Student: The target is a peptidase propeptide and YPEB domain-containing protein from Gammaproteobacteria: MIRKALTIFTLLFLFQAPNALAHGGGHGPIDEGQARALAADVTHQFADSDPGLGFGTLAASWKEIDPEAVKMHVKGAGYYIVSLENKTEGKTLYILMSATGSVFDANFTGEFPKVK

The starting design is a 94-residue minibinder: SDEEILKEIEKVIKEIEEILKEIKDLIDSGLLSEEDKKIVEAMYNTMVSLLKRHIEEMPYSGLDFALFEFENLRDKFKIVLDQLIKEVAEKLAQ

Predicted starting complex, target first:
Amino acid sequence: MIRKALTIFTLLFLFQAPNALAHGGGHGPIDEGQARALAADVTHQFADSDPGLGFGTLAASWKEIDPEAVKMHVKGAGYYIVSLENKTEGKTLYILMSATGSVFDANFTGEFPKVK
Amino acid sequence: SDEEILKEIEKVIKEIEEILKEIKDLIDSGLLSEEDKKIVEAMYNTMVSLLKRHIEEMPYSGLDFALFEFENLRDKFKIVLDQLIKEVAEKLAQ
Repeated sequence: MIRKALTIFTLLFLFQAPNALAHGGGHGPIDEGQARALAADVTHQFADSDPGLGFGTLAASWKEIDPEAVKMHVKGAGYYIVSLENKTEGKTLYILMSATGSVFDANFTGEFPKVK
Repeated sequence: SDEEILKEIEKVIKEIEEILKEIKDLIDSGLLSEEDKKIVEAMYNTMVSLLKRHIEEMPYSGLDFALFEFENLRDKFKIVLDQLIKEVAEKLAQ
């Protein structure tokens, strides 16, 4: 009966948990290296299943992004935007996360109008 | 001002708590099968934990980004509640 609600719930919260920090207690700010690692992990997950962000499931090439192509795009007050350049696809993915490693959004423009 | 942003955050937290209460009322309503009740209880417990985590992490986010985080959480919780209500209403209409 409530199977659509369960599907929607799963999709909305798929990438909300910080991977490494959630298992380690999850209460402090992460550094830029940790933010880049988290962005790569989340991007790998986006290539495994559709995150519901409007671009569908990412191509498999997104699982093999060169670590040198994962960069801090913005270090804001209490948040990070990390960019991942995929030379195979000719696109750059931007991941919005809190300074404590919660992922909130991603897109291919790097523009997050509710944050600035 | 920081005070205005904090007041807005408190307002959004209250809205989230109201949504959680509606989900809890649905769990307690007798309208769900035992299987569905267990699923909705698990969802509810996860949502409560997400709210608690957001509150605990608020000092590290800055007030403007914290407001964005709570608004994002409220909007997602509302989507879940609305879908739960829709599915229960569809069953009752049959």

Where do they meet?

Tutor: The binder's second and third helices lie against the target's N-terminal stretch, including Ile2, Leu6, Phe9, Leu12 and Phe13, and a strand surface around Leu96 and Phe104. All structures and outcomes here are computed predictions, not measurements.

Student: Taking that binder as the parent sequence, is Arg53Gln+Leu84Asp better, worse or a tie?

Tutor: Far worse, by prediction, with no reliable bound structure. In the parent, Arg53 hydrogen-bonds to the backbone of target Gln16, and Leu84 rests on target Ile2 and Ala5. A charge against those nonpolar residues is plausibly costly, though neither mutation is tested alone.

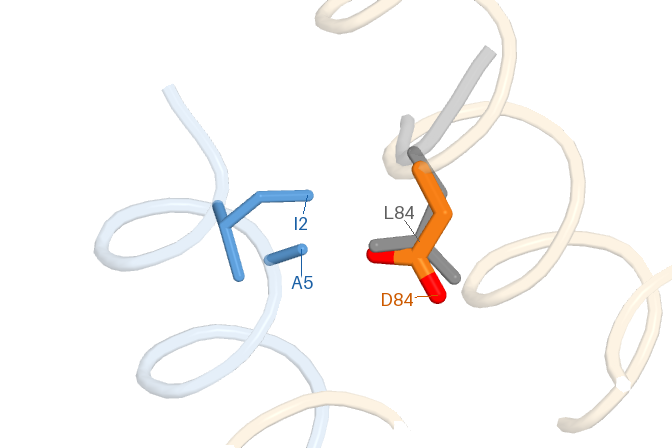
Leu84Asp beside target Ile2 and Ala5, with the old side chain gray, the new one orange and target residues blue. Dashes in these pictures mark polar contacts in a single prediction; only those that persist from model to model count as bonds in the text.

Student: If I introduce Gln83Glu, does binding go down?

Tutor: No, predicted binding holds steady. Glutamate is nearly glutamine's shape and keeps its contacts with target Lys4, Ala5 and Ile8, without forming a salt bridge to the lysine. The parent stays.

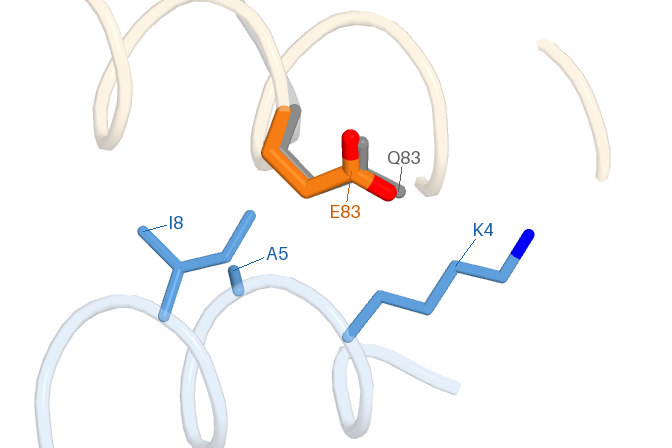
Gln83Glu with target Lys4, Ala5 and Ile8.

Student: Is Glu69Met worth pursuing?

Tutor: Yes, it is predicted to bind better. Both side chains touch target Phe104, but methionine's flexible, nonpolar chain probably suits an aromatic ring better than a carboxylate does. Binder Gly62 also gains a backbone hydrogen bond with target Ala77, while Arg53 loses its bond to target Gln16. This mutant becomes the parent sequence.

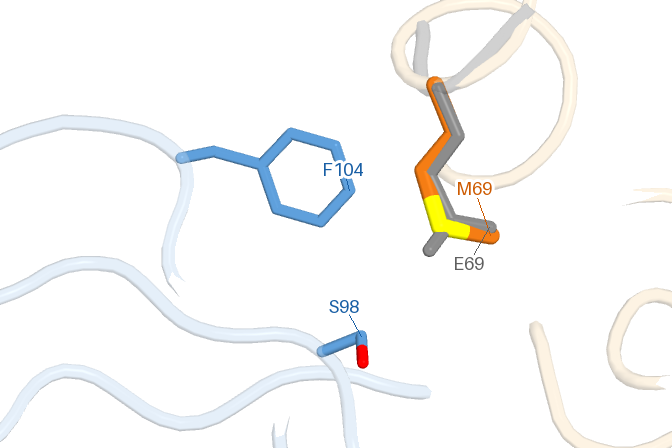
Glu69Met near target Ser98 and Phe104.

Student: How does Arg53Ile+Phe68Asp change binding?

Tutor: It erodes predicted binding severely, leaving no dependable placement on the target. Arg53 only grazes target Pro18 in this parent, whereas Phe68 nestles among target Leu96, Phe104, Lys114 and Val115. Swapping that ring for a small, charged group is the likelier cause.

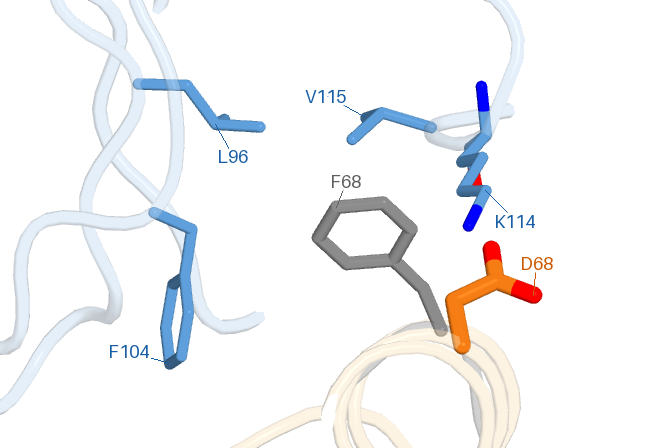
Phe68Asp among target Leu96, Phe104, Lys114 and Val115.

Student: Is Phe65Tyr+Glu87Lys a stronger binder than the parent, or a weaker one?

Tutor: A much weaker one in the prediction, and its position is uncertain. Phe65 is surrounded by target Tyr79, Leu96, Ser98, Phe104 and Val115, where an added hydroxyl may not fit. Glu87 hydrogen-bonds to the backbone of target Lys4 and Ala5, and lysine cannot accept such bonds. Either mutation could be responsible.

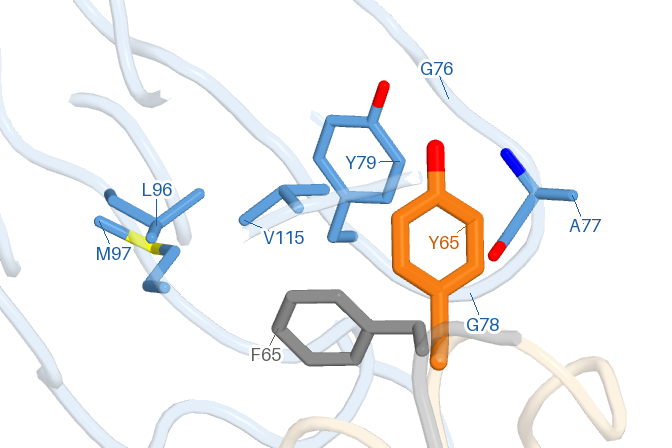
Phe65Tyr, overlaid on the parent's pose, with target residues including Tyr79, Leu96 and Val115.

Student: Would Gln83Glu, now alongside Met69, outcompete the parent?

Tutor: Plausibly not; the predictions look evenly matched. The side chain again lies against target Lys4, Ala5 and Ile8, so this spot seems indifferent to amide versus acid.

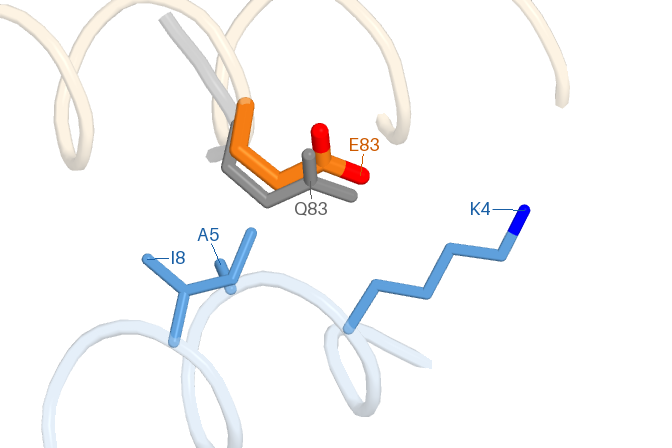
Gln83Glu beside target Lys4, Ala5 and Ile8.

Student: How would you tag Ile39Leu: better, worse or tie?

Tutor: A predicted tie. Isoleucine touches target Ile2 and Leu6, while leucine reaches only Ile2. Binder Tyr60 also loses contact with target Gly28, Pro29 and Thr100, apparently at little cost. Ile39 stays.

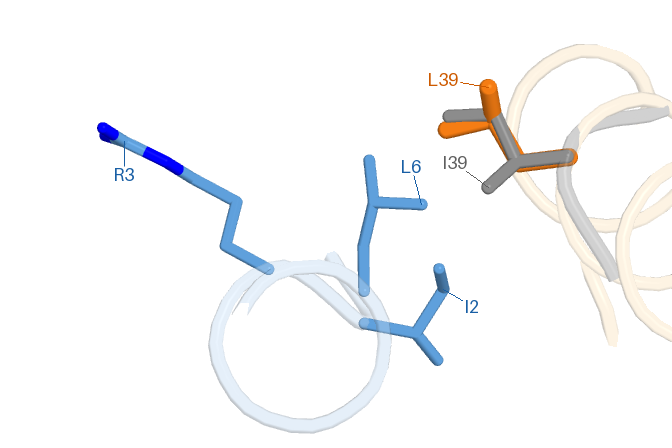
Ile39Leu near target Ile2, Arg3 and Leu6.

Student: Does binding drop if I introduce Leu50Pro+Arg53Ala?

Tutor: Yes, predicted binding drops sharply. Leu50 sits against target Phe13 and Gln16, which proline hardly reaches, and Ala53 has no consistent partner. Proline also lacks the backbone NH a helix needs, so it may distort the binder's second helix. A new salt bridge from binder Asp64 to target Lys116 does not rescue the pair.

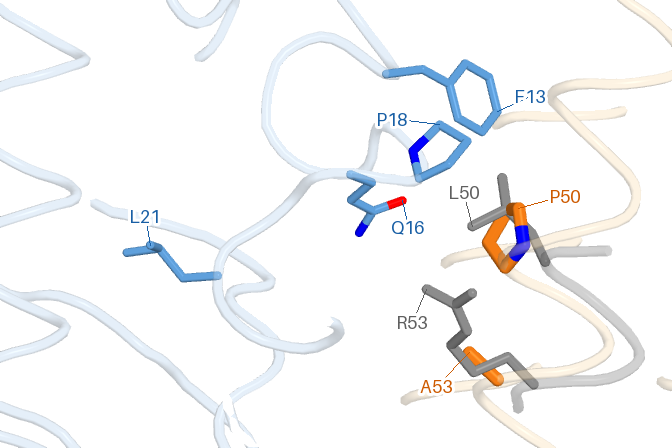
Leu50Pro+Arg53Ala with target Phe13, Gln16, Pro18 and Leu21.

Student: Is Asp36Pro+Asn72Tyr worth taking further?

Tutor: No, it is predicted to bind worse. Pro36 touches target Met1 but gives up aspartate's hydrogen bond to that residue's backbone and its contact with target Ile2. Tyr72 keeps asparagine's contact with target Phe104 and adds a hydrogen bond to its backbone, while binder Lys76 loses its bond to target Leu12. The mutations' effects cannot be separated.

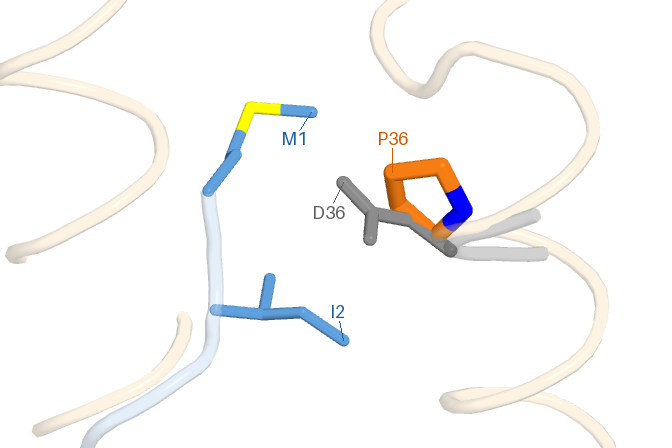
Asp36Pro beside target Met1 and Ile2.

Student: What does Ile79Asn do to binding?

Tutor: It weakens predicted binding greatly. Isoleucine covers target Leu12, whereas asparagine leaves it and merely brushes target Ile8. Binder Leu50 also slips off target Phe13, and Glu57 loses its hydrogen bond to target Thr100. As a lone mutation, this is good evidence that position 79 needs a hydrophobic side chain.

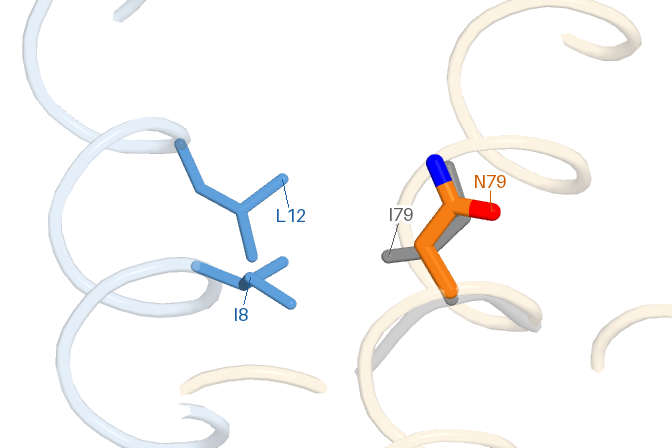
Ile79Asn with target Ile8 and Leu12.

Student: Which describes Leu50Val+Glu87Arg, stronger or weaker?

Tutor: Far weaker, as modelled. The shorter Val50 keeps target Phe13 but loses Gln16. Arg87 lies against target Met1 and Ile2, without glutamate's hydrogen bonds to the backbone of Lys4 and Ala5. Both mutants with a positive charge at 87 fare badly, which suggests an acceptor belongs there, though each carries a second mutation.

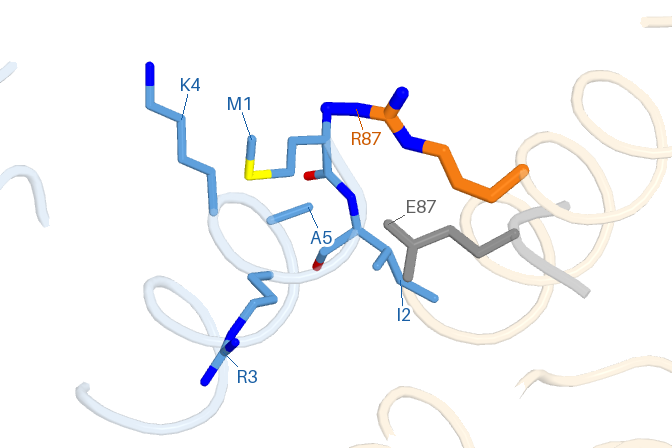
Glu87Arg beside target Met1 through Ala5.

Student: Would Lys91Arg beat the parent to the target?

Tutor: Probably not; they are predicted to bind about equally. Arginine settles on target Met1, which lysine only skims, but that extra contact at the chain's tip seems worth little. Lys91 stays.

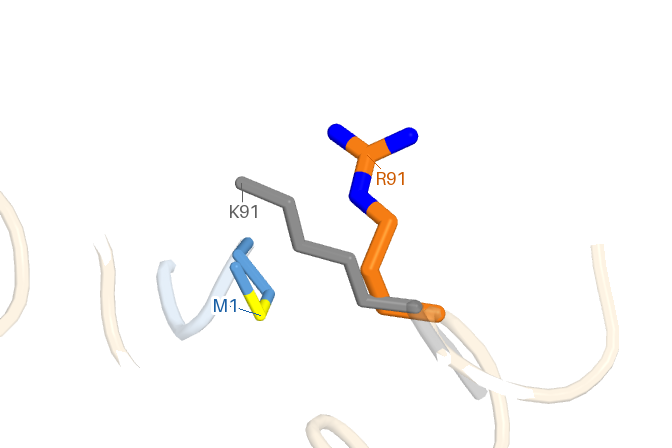
Lys91Arg next to target Met1.

Student: Better, worse or tie for Gly62Arg+Phe68Met?

Tutor: Much worse in the prediction, which finds no convincing complex. Gly62, in a binder loop, makes the backbone bond with target Ala77, and arginine might crowd that approach or restrict the turn. Methionine at 68 is still nonpolar, but lacks the flat ring that meets target Leu96 and Phe104. Either could explain the loss.

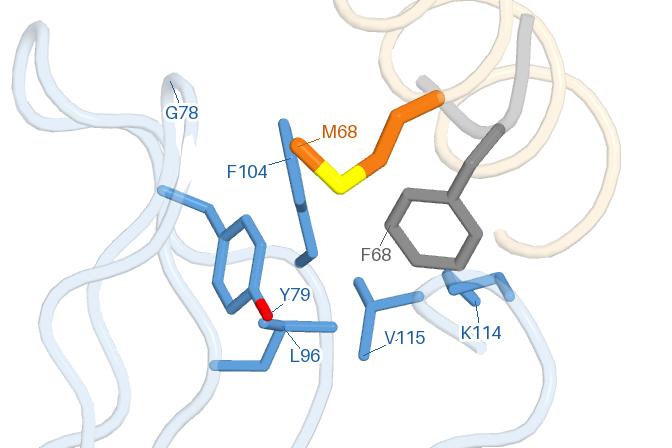
Phe68Met with target residues including Leu96, Phe104, Lys114 and Val115.

Student: And with Leu32Ile+Met43Lys, does binding go down?

Tutor: Yes, predicted binding falls a long way. Ile32 gains a contact with target Ile2 that leucine lacks. Lys43 still lies on target Leu6 and Phe9, as methionine does, but brings a charge to that oily surface, which I suspect is the problem. Binder Ile39 and Leu84 also lose touch with target Ile2 and Ala5, respectively.

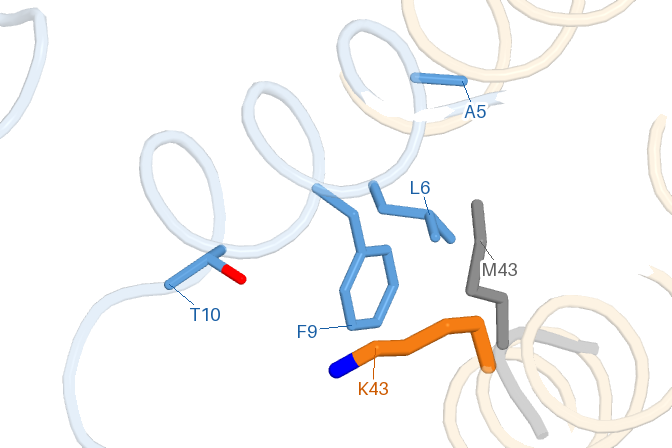
Met43Lys with target Ala5, Leu6, Phe9 and Thr10.

Student: Is Phe68Tyr worth pursuing?

Tutor: Not for binding, which is predicted to be about unchanged. Tyrosine preserves the contacts with target Leu96, Phe104, Lys114 and Val115. Set beside the pairs containing Asp68 or Met68, this suggests the ring matters and a hydroxyl is tolerated. Phe68 stays.

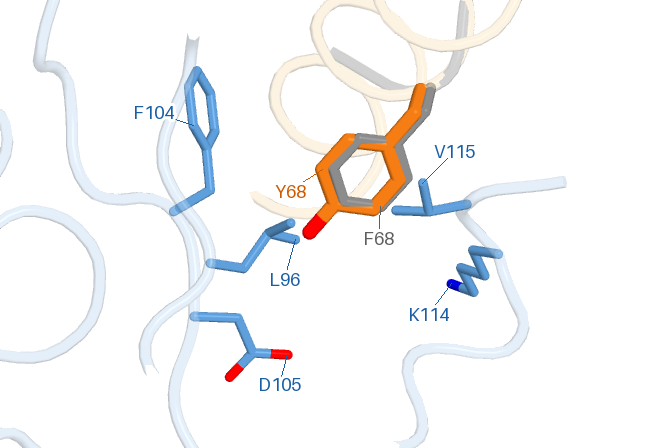
Phe68Tyr among target Leu96, Phe104, Asp105, Lys114 and Val115.

Student: How does Ile39Glu+Asn72Asp change binding?

Tutor: It boosts predicted binding, and becomes the parent sequence. Glu39 gives up target Ile2, keeps Leu6 and forms a salt bridge with Arg3. Asp72 touches target Phe104 just as asparagine does. Binder Leu50 and Leu73 also gain contacts with target Phe9 and Phe13, respectively. The salt bridge is an appealing explanation, but neither mutation is isolated.

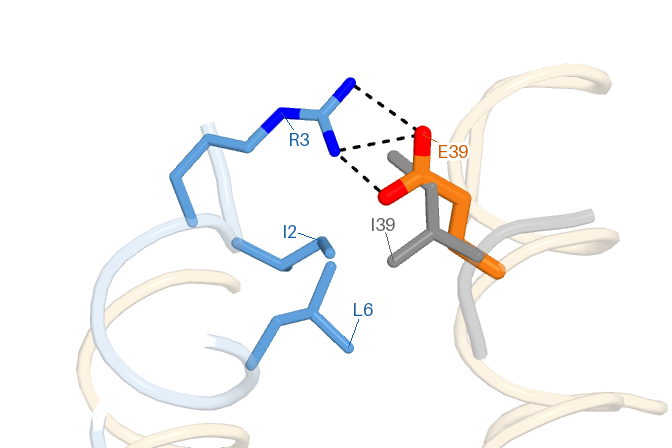
Ile39Glu near target Ile2, Arg3 and Leu6.

Student: Which design comes out best overall?

Tutor: The one carrying Ile39Glu+Glu69Met+Asn72Asp, which has a confidently modelled interface and is predicted to bind far better than the start: SDEEILKEIEKVIKEIEEILKEIKDLIDSGLLSEEDKKEVEAMYNTMVSLLKRHIEEMPYSGLDFALFMFEDLRDKFKIVLDQLIKEVAEKLAQ

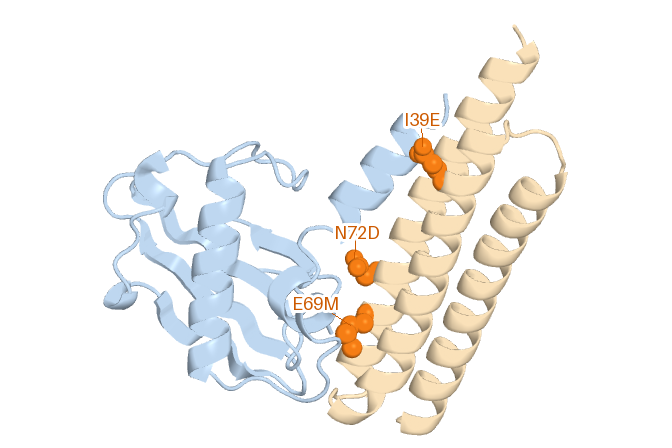
The final complex, with the target pale blue, the binder pale orange and side chains that differ from the start as orange spheres.

Student: So what does this target want from a binder?

Tutor: The predictions favor hydrophobic cover on two surfaces. Binder Met43, Leu50, Ile79 and Leu84 line the target's N-terminal stretch, while aromatic rings at 65 and 68, with methionine at 69, gather around target Phe104. Around these, they favor Glu87 accepting backbone hydrogen bonds, glycine at 62, and Glu39 facing target Arg3, accompanied by Asp72. Positions 83 and 91 tolerate conservative swaps.

They disfavor a small polar residue at 79, charges at 43, 68 or 84, a positive side chain at 87, and proline at 36 or 50. Only the lessons at 69 and 79 rest on single mutations that shift predicted binding; the other preferences are inferred from pairs and contacts.